Tuning a minibinder against a DUF4143 domain-containing protein

The binder covers a largely hydrophobic patch on a DUF4143 domain-containing protein from Euryarchaeota. At its center, a short helix near the end of the target chain displays a tryptophan and several leucines. A loop borders it on one side, and a helix bearing charged residues on another.

Target sequence: MKKFSGRVQDIGHDAENVAFLHCLIESSKDPLGKIFYWYDKNKNEVDIVMSYQSKLVPIEVKYRNSIGMKDLKGLVNFCKNYGIQSAFVVTKSMLEEKYVDDVKITFIPLWLFLLAY

Starting minibinder, 72 residues: MSDLERLSERFGVELVSEDGDIRTLRFDLNKADNNLDAALYLRRYRDDDGEYVVVSYVVRGDYVYVIYRRIA

In silico complex, binder last:
């Protein structure tokens, strides 16, 4: 049996699971709300897309202290493909806003995301 | 000591203002682990004065000021 020693991966998966459950609960407050995972044939992915009150909110979870432009490719591609102008990246400690190709990316720590959203 | 003061000592957050139905708690961005524990408890909480929910936040320097409204 191969075991993957994934304490870092386990922390990342725990943060993704916590963010996913949070979004599932919040989306369920809209009777038409739903949540899904997105990917395309070019291997772009978005961890969480929440549909709430007729708006799509794409959310990527990168639970760490450094996040580069290549980490945002799937998120930005999703936003451009579907005409979405705003997205979240849930982080460990990073809190800021940036614009990438006219998409506003809000980097927000998990604790603040869970507290305020 | 009030319930909120006990929770503030537990989580390291600070009550910085209270005006009618509005409370503002200050969270230190440098205390990420404490803030995560606090967030799980303080998104919606009840004490002797009522039940409070988060309505907004403002970031200033190394702090996040989280604004609550009493709903009950």

The structures, and the effect of every mutation, come from computation rather than measurement.

In the starting model, binder Phe27 and Ala39 lie against target Trp111 and Leu115. Binder Asn35, Leu36 and Val64 also meet that tryptophan, and Val54 and Val66 that leucine. Binder Leu29 and Val59 cover target Leu95 in the loop, binder Tyr57 reaches the target's terminal Tyr117, and binder Arg43 pairs with target Glu26. Each mutant is made from, and compared with, the best binder so far, called the working design. Mutations are always in the binder.

I'd call Leu29→Ala + Leu36→Phe + Leu42→Ser + Tyr57→Lys a heavy loser for predicted binding. In the working design, Leu29 reaches from a loop to target Leu95, Leu36 in the second helix rests on target Leu110 and Trp111, and Leu42 only grazes target Leu115. Tyr57, on the fourth strand, covers target Leu112, Ala116 and Tyr117 and hydrogen-bonds to the last. The mutant cannot be placed reliably, so its contacts are unknown. Shortening a leucine and trading a ring for a charge plausibly remove hydrophobic cover.

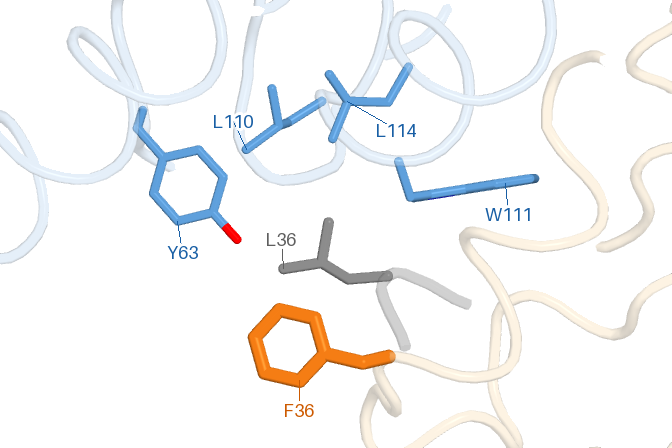
Leu36→Phe overlaid on the working design's pose, with the old side chain gray, the new one orange, and target Tyr63, Leu110, Trp111 and Leu114 blue. Throughout, dashed lines are the polar contacts of just the one model drawn; the text follows the consensus of the predictions, so the two can differ.

The outcome of Ala32→Lys + Leu40→Gln + Arg43→Val + Val66→Ser is a large loss of predicted binding. Ala32 and Leu40 have little contact to lose. Arg43, in the second helix, has much more: a salt bridge to target Glu26 and hydrogen bonds to the backbone of target Leu114 and Leu115, none of which a valine side chain can make. Serine also puts a hydroxyl where Val66, on the fifth strand, meets target Leu115. Either could be costly, but there is no dependable model of this complex.

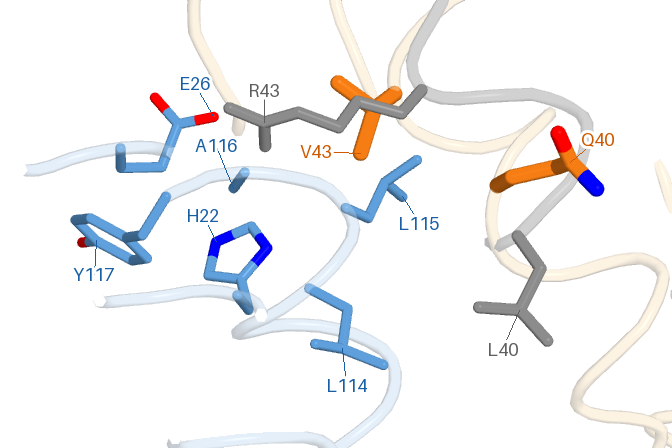
Arg43→Val and Leu40→Gln superimposed on the earlier pose, beside target His22, Glu26 and Leu114 through Tyr117.

It would seem that Phe27→Tyr + Val59→Gln leaves predicted affinity far lower. Phe27, on the second strand, lies against target Trp111 and Leu115, while Val59, on the fourth, touches target Leu95. Both mutations bring polar groups to greasy contacts, and burying such groups without a partner costs them their hydrogen bonds to water. That may be why no clear binding mode emerges, though neither mutation can be singled out.

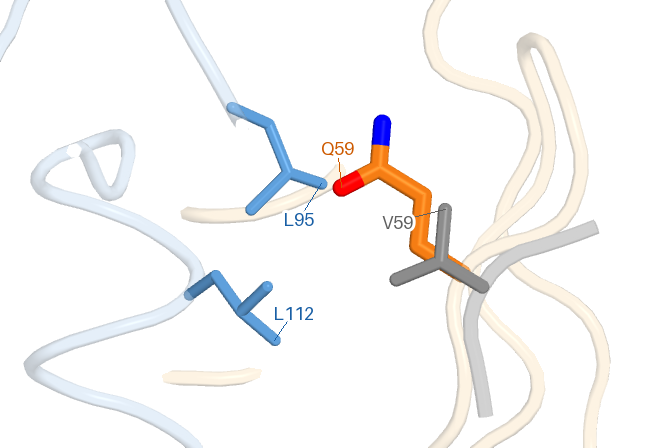
Val59→Gln laid onto the earlier pose, with target Leu95 and Leu112.

Against the working design, Asn35→Gln + Leu36→Asn + Leu40→Arg + Arg43→Lys is predicted to bind far worse. Gln35 still touches target Trp111, and Arg40 finds no lasting partner. Asn36 stays on target Leu110 but exchanges packing against Trp111 for a hydrogen bond to its backbone. Lys43 keeps the backbone hydrogen bonds yet loses the salt bridge to target Glu26, and binder Val54 slips off target Ala116. Conserving a charge need not conserve an interaction, perhaps here because lysine lacks arginine's broad, forked tip.

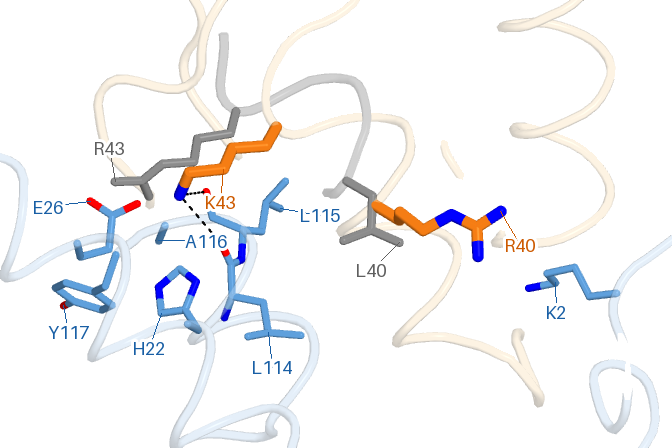
Arg43→Lys and Leu40→Arg, with target residues including His22, Glu26, Leu114 and Leu115.

I'd expect Leu36→Phe + Leu42→Glu + Val54→Ile + Val66→Ser to be a loser for binding, by a wide margin. Val54 and Val66 sit on neighboring strands and both contact target Leu115; one grows while the other turns small and polar. Glu42 brings a charge near that same leucine, and Phe36 adds bulk beside target Trp111. Crowding and misplaced polarity are both possible causes, since the mutant's position on the target is unresolved.

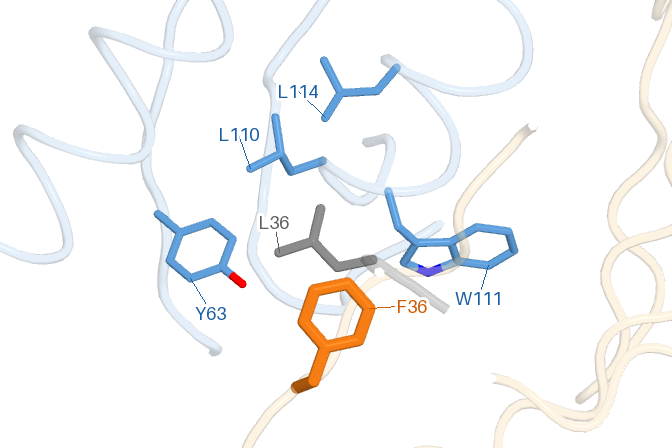
Leu36→Phe overlaid on the earlier pose, among target Tyr63, Leu110, Trp111 and Leu114.

The outcome of Leu7→Tyr + Asp33→Glu is no real change in computed binding. Position 7 lies in the binder's first helix and position 33 in a loop, and neither holds a steady contact with the target before or after. The starting sequence remains the working design.

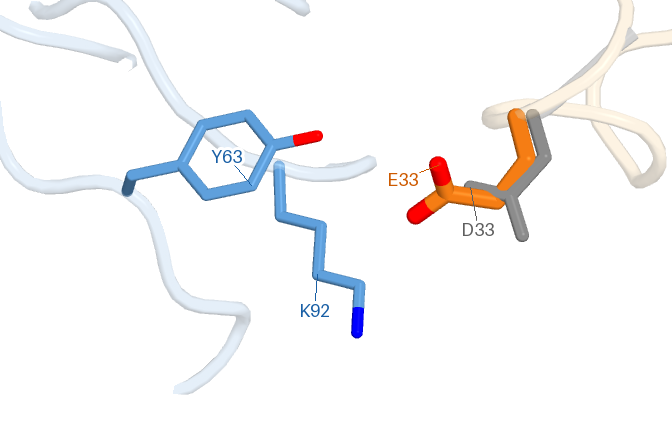
Asp33→Glu, with target Tyr63 and Lys92.

It would seem that Phe27→Ser + Leu36→Ser + Tyr57→Leu + Tyr68→Pro leaves modelled affinity much lower. The serines strip away nonpolar surface that met target Trp111, and Leu57 cannot make tyrosine's hydrogen bond to target Tyr117. Tyr68 only brushes target Leu115, but proline lacks a backbone NH and could unsettle the fifth strand. With no trustworthy complex, damage to the interface cannot be told from damage to the fold.

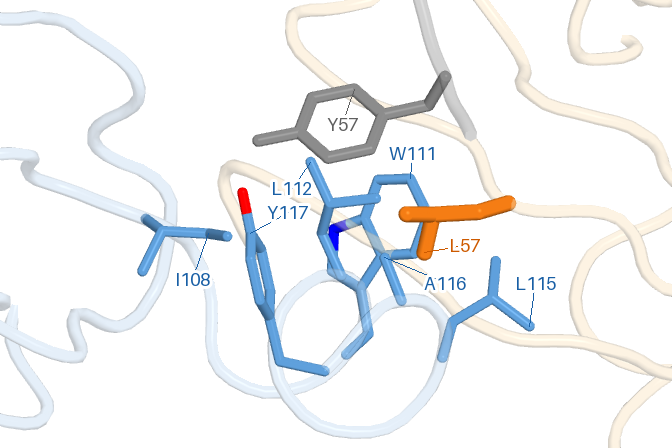
Tyr57→Leu placed on the earlier pose, with target residues including Leu112, Ala116 and Tyr117.

Compared with the working design, Leu36→Met + Leu42→Phe + Val59→Gln + Val64→Gln comes out far worse in predicted binding. The helix mutations stay hydrophobic, whereas the glutamines put amides where Val59 meets target Leu95 and where Val64, on the fifth strand, meets target Trp111 and Leu112. The new contacts are uncertain. Gln59 has now appeared in two poor mutants, which suggests, without proving, that polarity is unwelcome there.

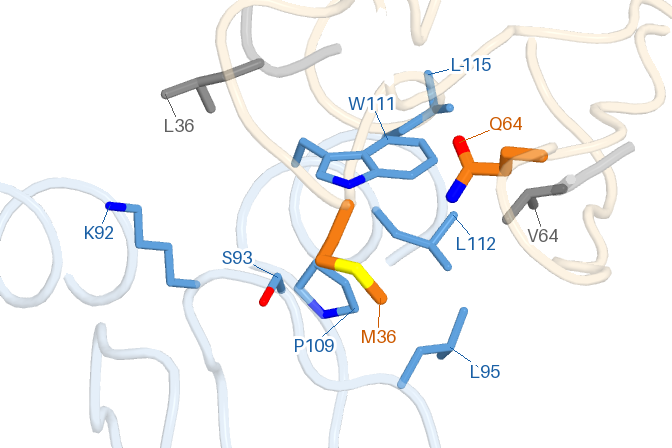
Leu36→Met and Val64→Gln overlaid on the earlier pose, with target residues including Leu95, Pro109, Trp111 and Leu112.

I'd call Arg43→His + Tyr57→Trp a severe loser for predicted binding. Histidine is shorter than arginine and mostly uncharged, so it is unlikely to link target Glu26 with the backbone of target Leu114 and Leu115. Tryptophan remains aromatic, but it is wider than tyrosine and has no hydroxyl to offer target Tyr117. The model finds no convincing fit, and either change could be responsible.

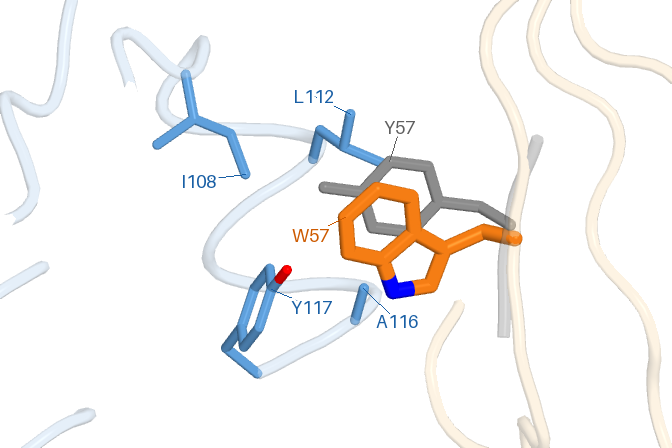
Tyr57→Trp superimposed on the earlier pose, beside target Ile108, Leu112, Ala116 and Tyr117.

The outcome of Ala32→Arg + Leu36→Phe + Leu40→Glu + Tyr57→Met is a steep loss of computed binding. Ala32 skims target Lys92 and Trp111, so arginine there might face a like charge. Glu40 replaces a leucine with no regular partner, Phe36 again enlarges a side chain next to target Leu110, and Met57 gives up both ring and hydroxyl. These are readings of the old contacts, as the mutant has no well-defined placement.

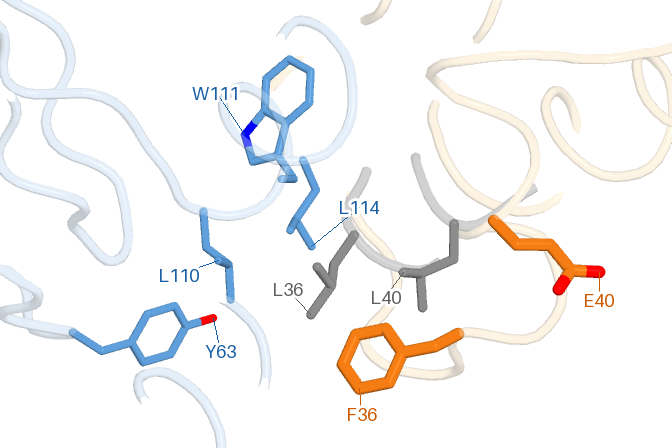
Leu36→Phe and Leu40→Glu laid onto the earlier pose, with target Tyr63, Leu110, Trp111 and Leu114.

It would seem that Phe27→Tyr + Leu29→Lys + Asn35→Asp + Tyr57→Glu leaves expected affinity far lower. Charges now occupy positions that rested on target Leu95, Trp111 and Leu112, and Tyr27 adds a hydroxyl near target Leu115. No reliable complex results, probably because charged groups are expensive to pull out of water and these nonpolar side chains offer little in return.

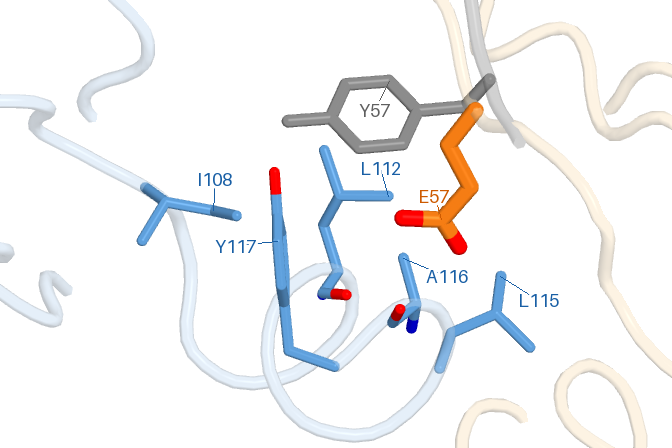
Tyr57→Glu overlaid on the earlier pose, with target Ile108, Leu112, Leu115, Ala116 and Tyr117.

Set against the working design, Phe27→Leu + Leu29→Val + Leu40→Tyr + Val64→Met is predicted to be much worse. Leu27 removes a ring from beside target Trp111, Val29 shortens the reach toward target Leu95, and Met64 lengthens a side chain already touching target Trp111 and Leu112. Tyr40 adds bulk at the margin. The bound arrangement is unclear, but the result suggests that shape matters as well as hydrophobicity.

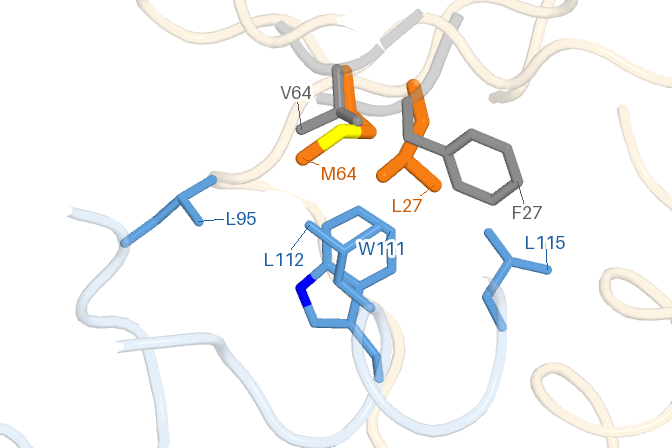
Val64→Met and Phe27→Leu placed on the earlier pose, with target Leu95, Trp111, Leu112 and Leu115.

I'd call Leu29→Met + Asp33→Glu + Leu36→Thr + Val59→Pro a winner for predicted binding. Met29 and Pro59 both keep nonpolar contact with target Leu95. Glu33 now brushes target Val8 and Ile11, while the smaller Thr36 only grazes target Trp111 and Leu114. Elsewhere, binder Arg43 gains contact with target His22 but loses its hydrogen bond to the Leu115 backbone, and binder Ala39 eases off target Trp111. These mixed changes do not clearly explain the gain. Glu33 earlier belonged to a neutral pair, which hints that the other mutations matter more. All four are carried into the working design.

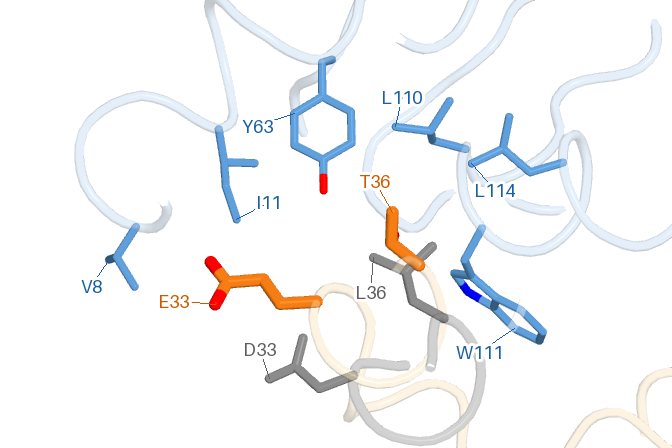
Leu36→Thr and Asp33→Glu, with target Val8, Ile11, Tyr63, Leu110, Trp111 and Leu114.

The outcome of Ala32→Met + Asn34→Gly is a gain in predicted binding. In this binder loop, alanine scarcely reached target Trp111, whereas the long, flexible methionine lies against it. Gly34 lightly touches target Tyr63 and may let the loop bend more freely. Binder Met29 now also reaches target Trp111, Glu33 meets target Lys92, and Thr36 settles on target Leu110. In exchange, binder Asn35 leaves the tryptophan and Ala39 leaves target Leu115. Better nonpolar cover of the tryptophan is a likely explanation, though the credit belongs to the pair. Both join the working design.

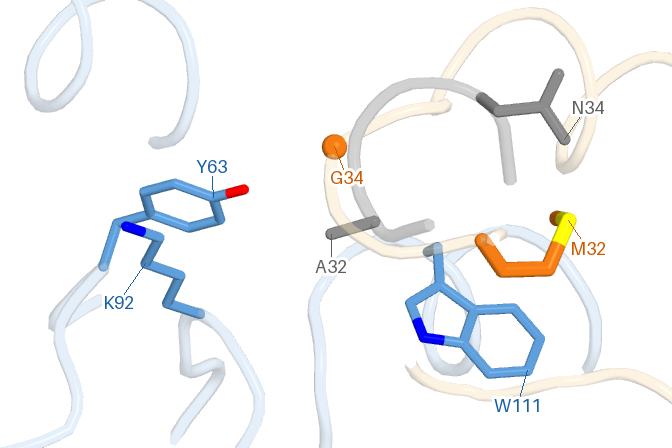
Ala32→Met and Asn34→Gly, with target Tyr63, Lys92 and Trp111.

It would seem that Asp3→Ile + Tyr41→Glu leaves predicted affinity about where it was. One removes a charge from the binder's first helix and the other adds a charge to its second, but neither position engages the target in either form. The pair is not kept.

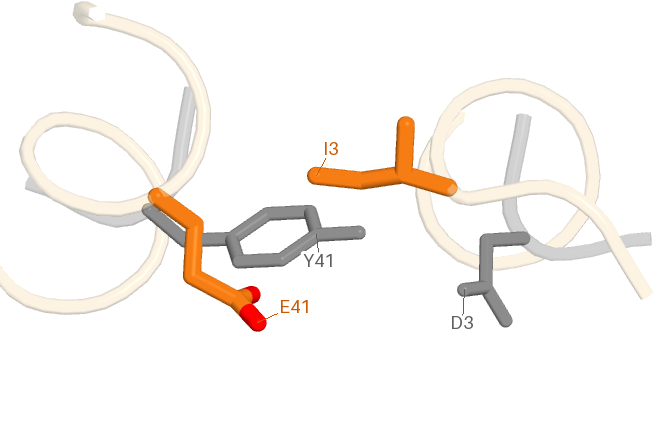
Asp3→Ile and Tyr41→Glu, with no target residue near enough to draw.

Next to the working design, Glu9→Lys + Glu14→Val is roughly equivalent in computed binding. These positions, in the first helix and first strand, stay out of the interface. Binder Thr36 picks up a contact with target Val18 without evident benefit, and the working design is unchanged.

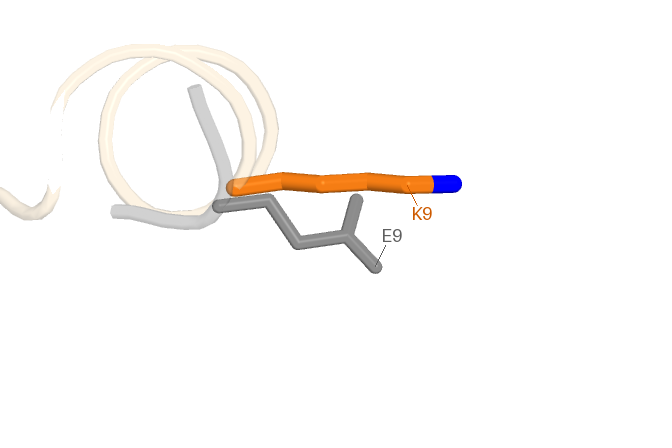
Glu9→Lys, with no target residue within drawing range.

I'd call Phe27→Tyr + Ala39→Val + Leu40→Phe + Arg43→Pro a major loser for modelled binding. In the working design as now modelled, Phe27 and Ala39 touch target Trp111 and Leu40 touches target Leu114, so larger side chains may crowd them. Proline cannot reproduce Arg43's salt bridge to target Glu26 or its hydrogen bonds to the backbone of target Leu114 and Tyr117, and it may distort the helix. No credible bound structure is available to separate these causes, and the mutant is dropped.

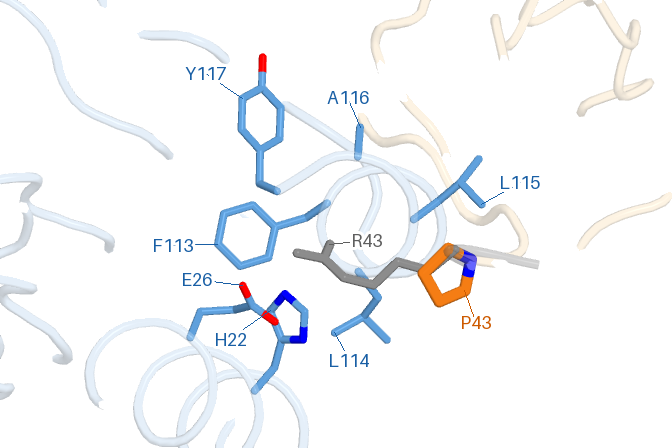
Arg43→Pro overlaid on the earlier pose, with target His22, Glu26 and Phe113 through Tyr117.

The outcome of Val58→Thr + Arg60→Asp is essentially no change in predicted binding. Both lie on the fourth strand, next to binder Pro59, yet neither has a lasting target contact before or after. Side chains alternate faces along a strand, so these probably point away from the interface. Neither is kept.

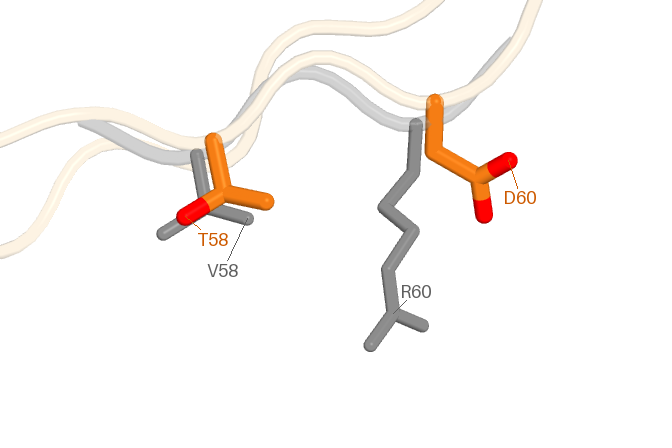
Val58→Thr and Arg60→Asp, with no target residue close enough to show.

The best design overall carries Leu29→Met + Ala32→Met + Asp33→Glu + Asn34→Gly + Leu36→Thr + Val59→Pro. It is predicted to bind better than the start, and its interface is modelled with confidence.

Final sequence: MSDLERLSERFGVELVSEDGDIRTLRFDMNKMEGNTDAALYLRRYRDDDGEYVVVSYVPRGDYVYVIYRRIA

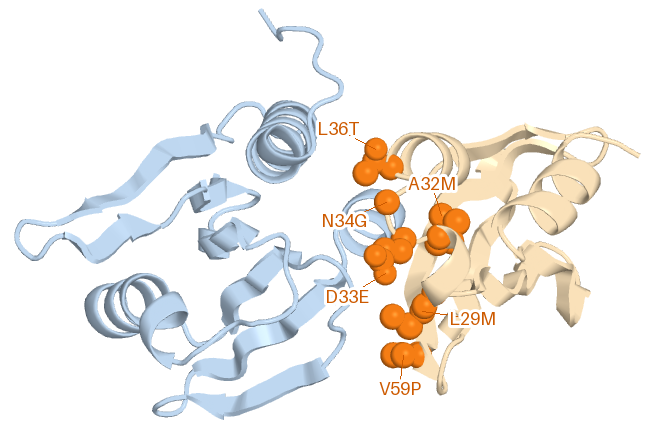
The whole final complex, with the target pale blue, the binder pale orange and side chains that differ from the start as orange spheres.

The predictions favor a closely fitted nonpolar surface around target Trp111 and Leu115, built from the binder's aromatic Phe27, small Ala39 and compact Val54, Val64 and Val66. They favor keeping binder Arg43, which links target Glu26 to the backbone near the chain's end, and binder Tyr57, which offers both a ring and a hydrogen bond to target Tyr117. Because mutations came in groups, each preference is an inference.

The predicted gains center on the binder's loop and the start of its second helix. They come with methionines at 29 and 32 against target Trp111, Glu33 in a salt bridge with target Lys92, a flexible Gly34, and a modest Thr36 against target Leu110 and Leu114, along with nonpolar Pro59 over target Leu95. The predictions disfavor combinations that bring charges or polar groups into the hydrophobic center, resize its fitted side chains, put phenylalanine at binder position 36, or replace binder Arg43 or Tyr57. Mutations away from the interface make little predicted difference.